Reading the interface between an antibody Fv and YaaA

The target is YaaA, a small S4 domain protein from bacteria of the Terrabacteria group. Its sequence is: MKEVRISTEYITLGQFLKLAYIVDTGGQAKAFLADRSVYVNGEPENKRGKKLYKNDIIAVEGCGKFKITGN

The site spans helices, strands and loops, and mixes charged side chains with exposed backbone and tyrosine rings. Facing it is an antibody Fv, made of VH and VL domains, which starts as: VH: QVQLVQSGAEVKKPGSSVKVSCKASGYTFTSRSMSWVRQAPGQGLEYLGIIYPKSGRANYNEKFKGRVTITADKSTSTAYMELSSLRSEDTAVYYCARELLFSLSDGDFQDVWGQGTMVTVSS VL: DVVMTQSPLSLPVTLGQPASISCRSSQSVQRGNINTYLYWFQQRPGQSPRRLIYEASERDSGVPDRFSGSGSGTDFTLKISRVEAEDVGVYYCMQGLHFPYTFGQGTKLEIK

The predicted pose of the binder on its target:
């Protein structure tokens, strides 16, 4: 399981997709979420504004699973 | 149990079209991408395209541009691949496959392949 | 298109001995330090393909631990530590980063 470390209270799903090198821009994040399945803690998610917190598990179609980690 | 069941073998004449179906069961059809791959007799695997049933958007290998159409019917959980202007070189087994590019540990997102559909193009 | 080149194309192996298959891509199949879009498939005679390895080195569920993948960037390897009779078949690498996704030519593994 890959880790994405954040220093803030949360990041958005759109920010996560960029930090994880899945997309390069916010517009690409929107298109990606329209096409691909993403799960936050096992639940389907399609909003790039969804807040992600430490210990959240993100599963991304084509990329695997990621864990949000803190400092 | 996750299954992909494809339509039966077809024999076609050059210049005609074929449409292969792939009926999915055992999972939420719109939650996973579906790929189409073919294999000519004695040859390797060739990627045709992918559909995202969630949006209905499809991407096609440019080699087949203008001849391949991939669609999905959410109401029947069935994906379709149509190949037009058939040539003898299109003789192959055609596979649908779920989740070629995505896996989670513990096997929840394993690839699942249809049984294959033999399409024979002969004059 | 990204070209995936496998070596060898034919691999006769004595039962119980190791086997190694190389796959080289014409472009990097990694994105950042996190994502490697390299996959290995097995096709046994008369069967549909089955994915063995994703992310270059991760075994799919139910894949025996005698199979291992390694590599990065453009150079990748599939190893079988001790070949068994059921390992006969054709092995394909595939890249899933640059559309259209592409397969290697295949490596036919046979028991000699």
């Amino acid at each position: 399981m890959k880790e994405v470390r954040i220093s803030t209270e949360y990041i958005t799903l759109g920010q996560f997709l960029k930090l994880a090198y899945i997309v390069d821009t916010g517009g690409q994040a929107k298109a990606f979420l329209a096409d691909r399945s993403v799960y936050v803690n096992g639940e389907p998610e399609n909003k790039r504004g969804k807040k992600l917190y430490k210990n959240d598990i993100i599963a991304v179609e084509g990329c695997g699973k990621f864990k949000i980690t803190g400092n | 149990q996750v299954q992909l069941v494809q339509s039966g073998a077809e024999v076609k004449k050059p210049g005609s079209s074929v449409k292969v179906s792939c009926k999915a069961s055992g999972y939420t059809f719109t939650s996973r991408s579906m790929s189409w791959v073919r294999q000519a007799p004695g040859q390797g695997l060739e990627y045709l395209g992918i559909i995202y049933p969630k949006s209905g958007r499809a991407n096609y290998n440019e080699k087949f541009k203008g001849r391949v159409t991939i669609t999905a019917d959410k109401s029947t959980s069935t994906a379709y691949m149509e190949l037009s202007s058939l040539r003898s070189e299109d003789t192959a087994v055609y596979y649908c496959a779920r989740e070629l590019l995505f896996s989670l540990s513990d096997g929840d997102f394993q690839d699942v392949w249809g049984q294959g559909t033999m399409v024979t193009v002969s004059s | 298109d990204v070209v995936m080149t496998q070596s060898p194309l034919s691999l006769p192996v004595t039962l119980g001995q190791p086997a190694s298959i190389s796959c080289r891509s014409s472009q990097s199949v990694q994105r950042g330090n996190i994502n490697t879009y390299l996959y290995w498939f097995q096709q046994r005679p008369g069967q549909s393909p089955r994915r063995l390895i994703y992310e270059a080195s991760e075994r799919d569920s139910g894949v025996p631990d005698r199979f291992s993948g390694s590599g990065s960037g453009t150079d990748f390897t599939l190893k079988i530590s001790r070949v068994e009779a059921e390992d006969v078949g054709v092995y394909y690498c595939m890249q899933g980063l640059h559309f259209p996704y592409t397969f290697g030519q295949g490596t036919k593994l046979e028991i000699k």

Binder residues carry the label VH or VL, and numbering runs sequentially along each chain. At the start, VH meets target D35 to Y39 and A59 to K65, while VL meets target K2, A20 to I22 and C63. All structures and binding outcomes here are predictions from modeled complexes, not measurements. Each trial alters the reference, meaning the best design so far, and is compared with it.

Trial 1. Would VH S55L with VH R57K be considered an affinity-maturing change?

Prediction: No, it is expected to erode affinity. Both CDR-H2 residues hold target D35 in the reference, VH S55 by a hydrogen bond and VH R57 by packing and a salt bridge. The variant cannot be placed reliably, so its contacts are unknown. Leucine has no hydroxyl and lysine lacks arginine's broad charged group, so the pair may suit the carboxylate less well.

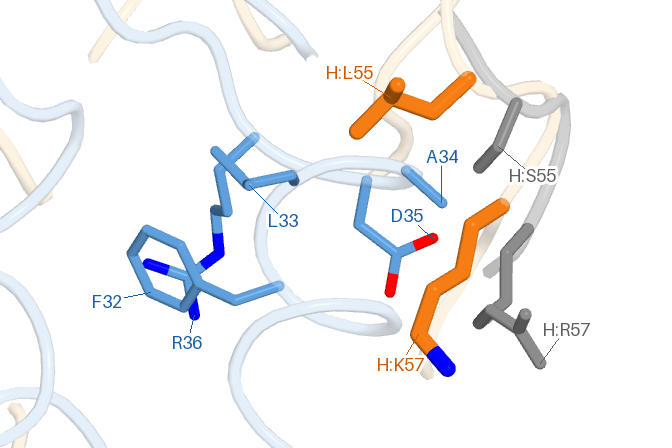
VH S55L and R57K are laid onto the reference pose near target D35 and R36, with old side chains gray, new ones orange and target residues blue. Only one of the repeated predictions is pictured each time, with dashes for its possible hydrogen bonds; the description keeps to bonds found in a majority of the models.

Trial 2. How would binding shift if the binder took on VH R32K, K54N and F102P?

Prediction: It would likely weaken. In the reference, VH R32 hydrogen-bonds to target Y39, VH K54 bonds to the backbone of target L33 and R36, and VH F102 in CDR-H3 lies across target A59 to G62 and G64. No dependable pose emerges. Shorter side chains may miss those bonds, and proline removes an aromatic surface while constraining the loop.

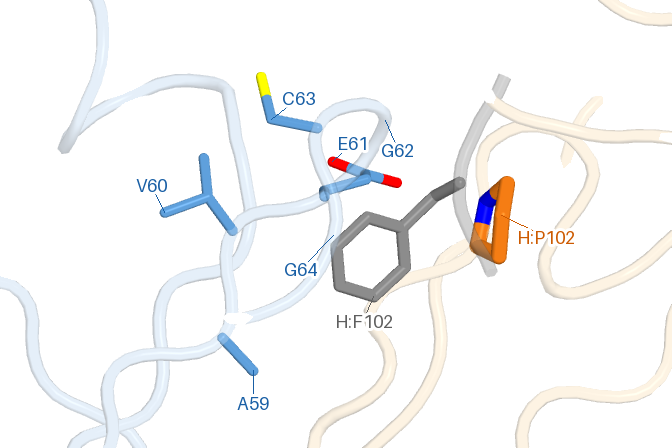
VH F102P is shown beside target A59 to G64.

Trial 3. Judge the variant with VH L101I and F102Y: does binding drop?

Prediction: No, modeled binding climbs, and this variant becomes the reference. VH L101 only grazes target G62 and C63, and isoleucine makes no lasting contact. VH Y102 rests on target G62, a narrower footprint than phenylalanine's, while VH K54 gains packing against target D35. The contacts do not readily explain the gain, and neither substitution can be credited alone.

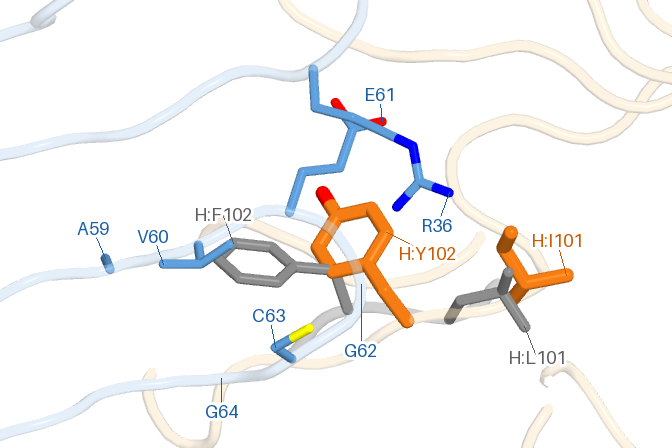
VH L101I and F102Y appear with target R36 and A59 to G64.

Trial 4. Does VH L104D with VL N35H weaken binding?

Prediction: Yes, by a large computed margin. In the reference, VH L104 lies against target G64 and K65, and VL N35 in CDR-L1 hydrogen-bonds to target K2 and the backbone of A20 and Y21. The variant's placement is uncertain. A histidine ring may not fit where the small amide makes those bonds, though the new acid could also contribute.

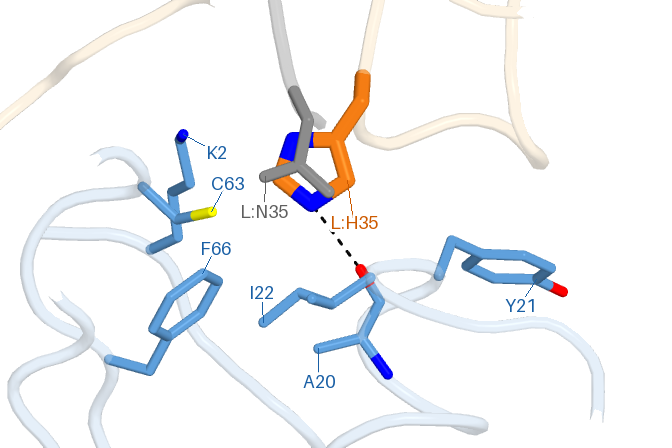
VL N35H is shown among target K2, A20 and Y21.

Trial 5. What is the net effect on binding when the reference takes on VH L104D and G107E?

Prediction: A net loss. VH D104 still touches target K65 but gives up leucine's contact with target G64 and forms no salt bridge. VH position 107 has no stable target contact either way. Two added acids near VH D106 may crowd CDR-H3 with uncompensated charge.

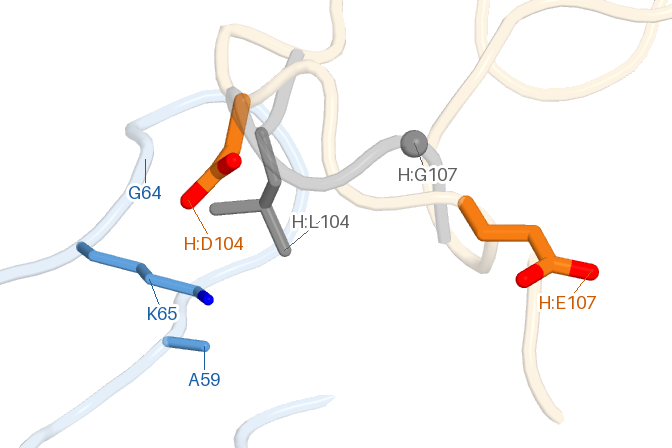
VH L104D and G107E are drawn with target A59, G64 and K65.

Trial 6. Would VH Y102P with VL I34G mature affinity?

Prediction: No, expected affinity erodes sharply. VH Y102 covers target G62 in the reference, while VL I34 nestles against target A20 and Y21 and uses its backbone to hydrogen-bond to target K2. The variant has no trustworthy pose. Both substitutions remove packing surface and alter backbone flexibility, which could unsettle both loops.

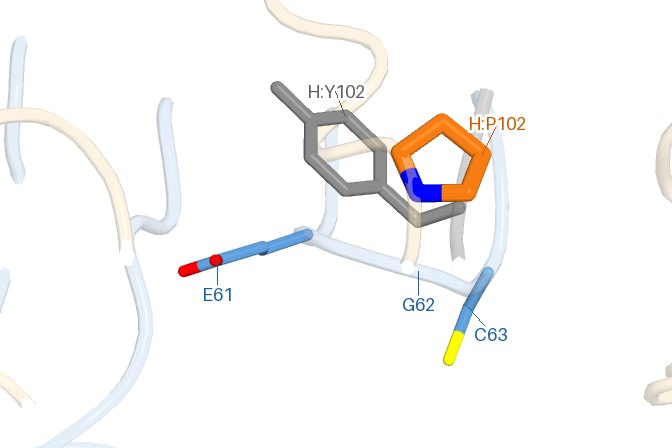
VH Y102P is shown next to target E61, G62 and C63.

Trial 7. How would binding shift with VH S33Y and Y102K?

Prediction: It would likely weaken greatly. VH S33 in CDR-H1 hydrogen-bonds to target E61 through both backbone and side chain, a close arrangement for which tyrosine is probably too large. Lysine also replaces the ring lying on target G62 with a flexible, charged chain. The new contacts are unresolved, so either could be responsible.

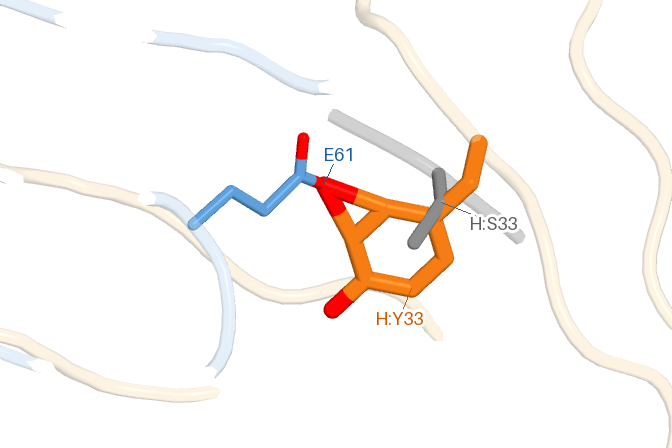
VH S33Y is drawn beside target E61.

Trial 8. Judge the variant with VH S103N and VL E55A: does binding drop?

Prediction: Yes, it drops in the model. VL E55 in CDR-L2 forms a salt bridge with target K2, and alanine offers no contact in its place. Neither serine nor asparagine at VH 103 engages the target steadily, so the missing charge pair is the likelier cause.

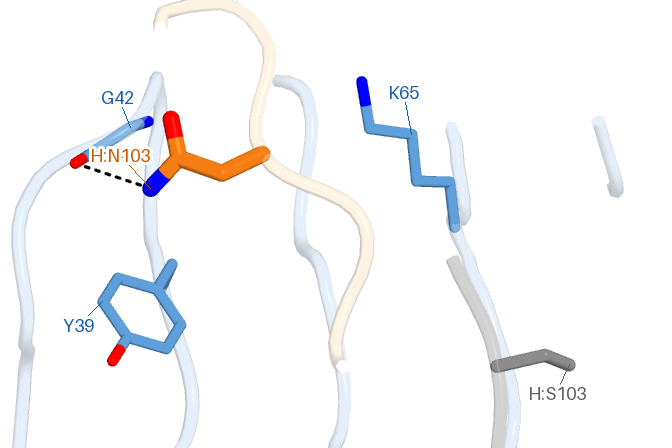
VH S103N appears near target Y39, G42 and K65, with the reference laid onto the variant's pose.

Trial 9. Do VH S103L, VH D111L and VL N35H together weaken binding?

Prediction: Yes, severely, and the variant finds no convincing pose. Neither VH S103 nor VH D111 holds the target in the reference, whereas VL N35 bonds to target K2, A20 and Y21. Suspicion again falls on histidine, although the leucines could change the shape of CDR-H3.

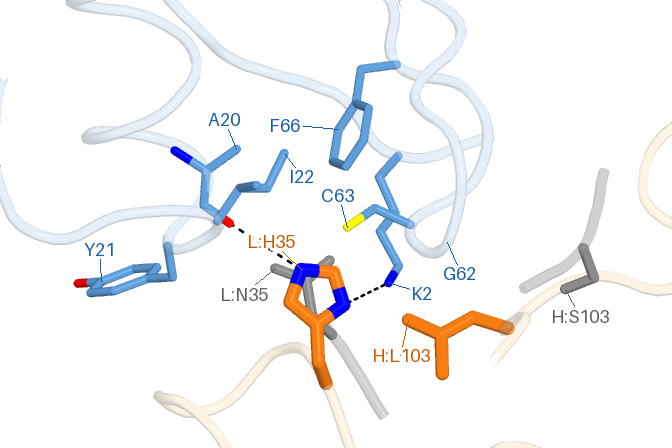
VL N35H and VH S103L are shown with target K2, A20, Y21, G62 and C63.

Trial 10. What is the net effect of VH R32H, VH S33Y and VL G32M?

Prediction: A large net loss in binding. The VH substitutions replace the side chains that hydrogen-bond to target Y39 and E61, and methionine adds bulk where VL G32 just brushes target Y21. Without a reliable structure, crowding near target E61 is only a plausible reading, though it agrees with trial 7.

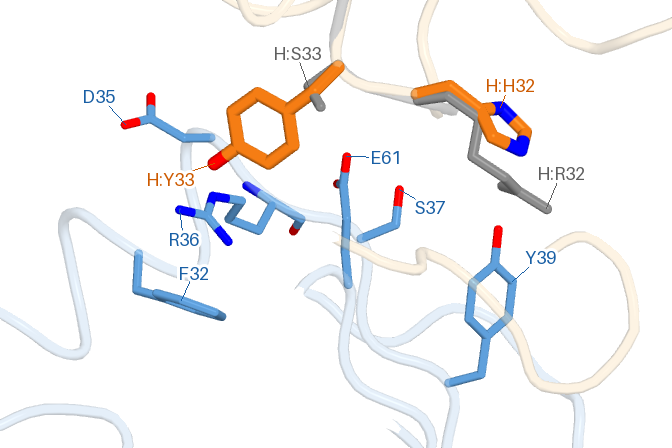
VH R32H and S33Y are laid onto the reference pose near target S37, Y39 and E61.

Trial 11. Would VH L104D with VL R31F count as affinity maturation?

Prediction: No, computed affinity falls steeply. In the reference, VL R31 lies along target Y21, bonds to the backbone of target I22 and forms a salt bridge with target D24. Phenylalanine could pack but cannot supply either polar interaction. The variant's pose is undetermined, and removing VH L104 from target G64 and K65 may add to the loss.

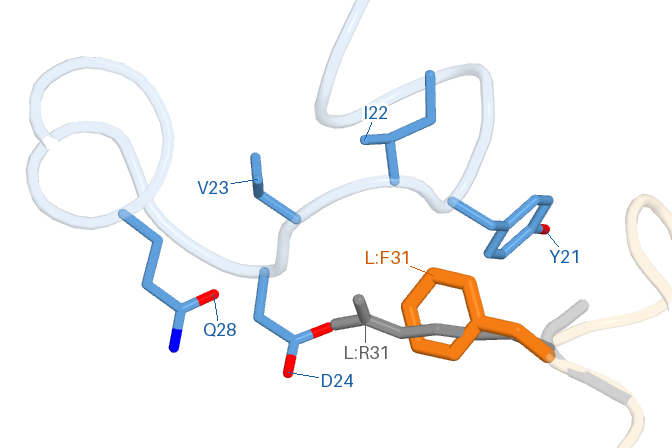
VL R31F is laid onto the reference pose beside target Y21 to D24 and Q28.

Trial 12. How would binding shift with VH S103N, VL G32W and VL E55Q?

Prediction: It would likely weaken. VH N103 now meets target Y39, and VL W32 turns a glancing contact with target Y21 into packing. VL Q55 exchanges the salt bridge to target K2 for packing on target C63 and a bond to its backbone. Elsewhere, VL N35 loses its bond to target K2, and VH K54 loses its contacts with target D35 and the R36 backbone. The new contacts apparently do not repay those losses.

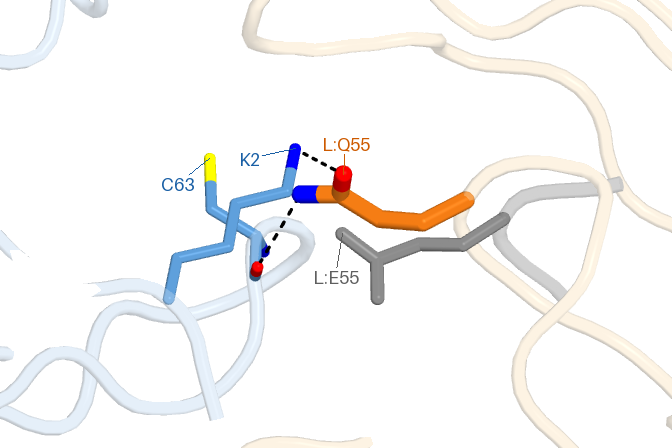
VL E55Q is shown with target K2 and C63.

Trial 13. Judge the variant with VH F109M and VL N35Y: does binding drop?

Prediction: Yes, it drops heavily, leaving no clear pose. Methionine replaces the VH ring that leans on target Y39. Tyrosine puts a bulky ring where VL N35 bonds to target K2 and the nearby backbone. The result fits a need for a compact amide there, without isolating it.

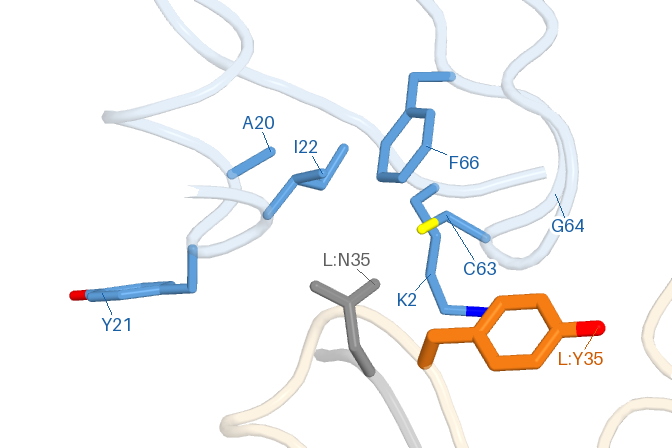
VL N35Y appears among target K2, A20, Y21 and F66.

Trial 14. Do VH R32Q, VH Y52R and VL Y37K weaken binding?

Prediction: Yes, they are expected to. In the reference, VH R32 bonds to target Y39, VH Y52 lies over target D35 and R36, and VL Y37 touches target C63. The replacement contacts cannot be read with confidence. Flexible cations may pack less well than the rings, and VH R52 could repel target R36.

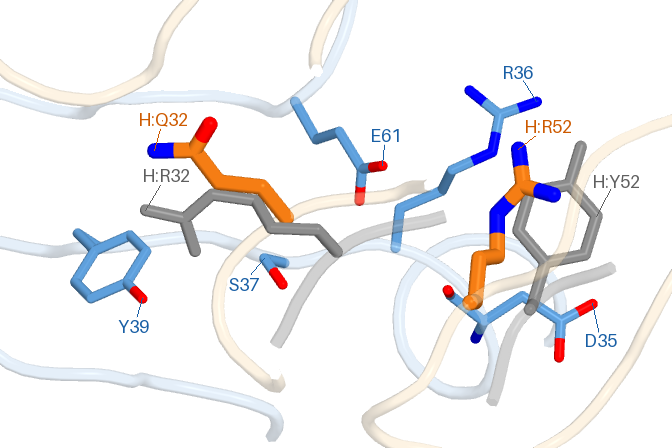
VH R32Q and Y52R are drawn with target D35, R36 and Y39.

Trial 15. What is the net effect of VH R32F with VL N35D?

Prediction: A large net loss in binding, with no settled pose. Phenylalanine cannot keep the hydrogen bond from VH R32 to target Y39. Aspartate matches VL N35 in size but cannot donate hydrogen bonds to the backbone carbonyls of target A20 and Y21. That may outweigh any attraction to target K2.

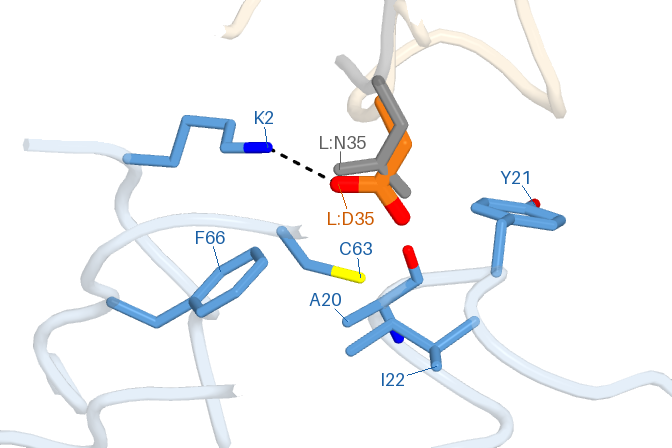
VL N35D is shown near target K2, A20 and Y21.

Trial 16. Would VH S33T with VH I101L be an affinity-maturing change?

Prediction: No, modeled affinity erodes greatly, and the variant cannot be positioned reliably. VH I101 has no steady target contact, and leucine simply restores the starting residue. This points tentatively to VH S33T. Threonine keeps a hydroxyl, but its extra methyl may disturb the close bonding to target E61.

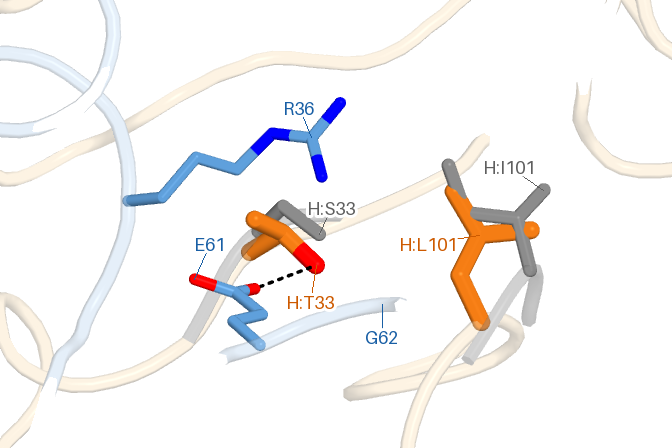
VH S33T and I101L appear with target R36, E61 and G62.

Trial 17. How would binding shift if the binder took on VH L100P, S103L and L104D?

Prediction: It would probably strengthen, and this variant becomes the reference. Two previously unengaged CDR-H3 positions now reach the target, VH P100 grazing G62 and VH L103 packing against Y39. VH D104 trades leucine's packing on target G64 and K65 for a salt bridge to K65, while VH D106 loses its own bridge to that lysine. VL Y39 also gains a hydrogen bond to the backbone of target G62. Since VH L104D accompanies losses in trials 4, 5 and 11, its value seems to depend on context, perhaps a loop reshaped by proline and leucine.

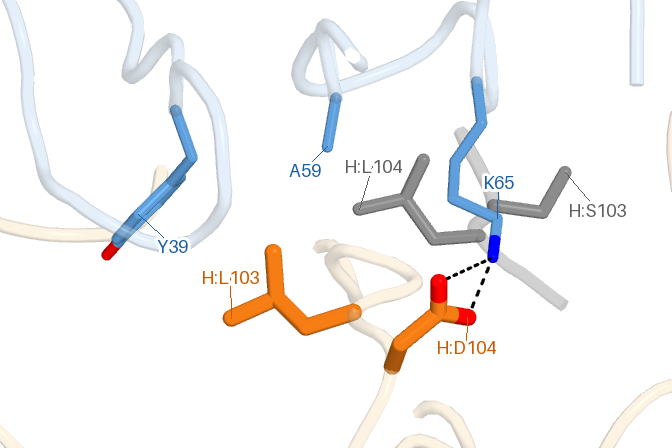
VH S103L and L104D are shown with target Y39, A59 and K65, with the earlier binder laid onto the variant's pose.

Trial 18. Judge the variant with VH G107E, VL R31K and VL G96S: does binding drop?

Prediction: No, it is expected to climb, and all three substitutions are kept. VL K31 retains the packing on target Y21 and the salt bridge with target D24, but gives up arginine's contact with target V23 and its bonds to the Y21 and I22 backbone. VH 107 and VL 96 make no stable target contact before or after, while VH L103 gains packing on target A59. That packing may help, but the contacts do not identify which substitution matters.

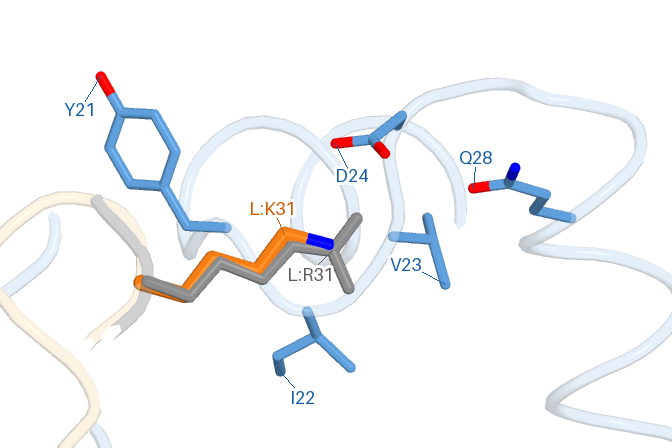
VL R31K is drawn beside target Y21 to D24 and Q28.

The trial 18 variant is the best design overall, carrying VH L100P, L101I, F102Y, S103L, L104D and G107E with VL R31K and G96S. It is predicted to bind far better than the start, with moderate confidence in the modeled interface. Its sequence is: VH: QVQLVQSGAEVKKPGSSVKVSCKASGYTFTSRSMSWVRQAPGQGLEYLGIIYPKSGRANYNEKFKGRVTITADKSTSTAYMELSSLRSEDTAVYYCAREPIYLDSDEDFQDVWGQGTMVTVSS VL: DVVMTQSPLSLPVTLGQPASISCRSSQSVQKGNINTYLYWFQQRPGQSPRRLIYEASERDSGVPDRFSGSGSGTDFTLKISRVEAEDVGVYYCMQSLHFPYTFGQGTKLEIK

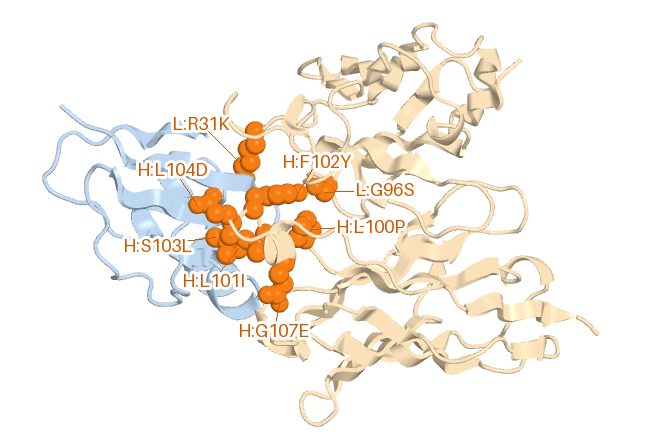
The whole final complex shows the target in pale blue and the binder in pale orange, with side chains that differ from the start as orange spheres.

The predictions favor a binder that keeps its closely fitted polar contacts. These are a serine at VH 33 for target E61, an asparagine at VL 35 for target K2 and the A20 and Y21 backbone, and an acid at VL 55 for target K2. In CDR-H2, they favor the ring of VH Y52, the hydroxyl of VH S55 and the long basic side chains of VH K54 and R57 against target L33 to R36. In CDR-L1, they favor a cation at VL 31 for target D24, with VL I34 and Y37 packing against target Y21 and C63.

CDR-H3 appears to have the most room for change. Its favored combination has proline at VH 100, aliphatic residues at VH 101 and 103 against target Y39, tyrosine at VH 102 over target G64 and K65, and aspartate at VH 104 paired with target K65. The predictions disfavor variants that enlarge VH S33, replace VL N35, remove the charge at VL 31 or VL 55, put proline or lysine at VH 102, or introduce VH D104 without its accompanying loop changes. Because every trial combines substitutions, these preferences are firmer for the combinations than for any single residue.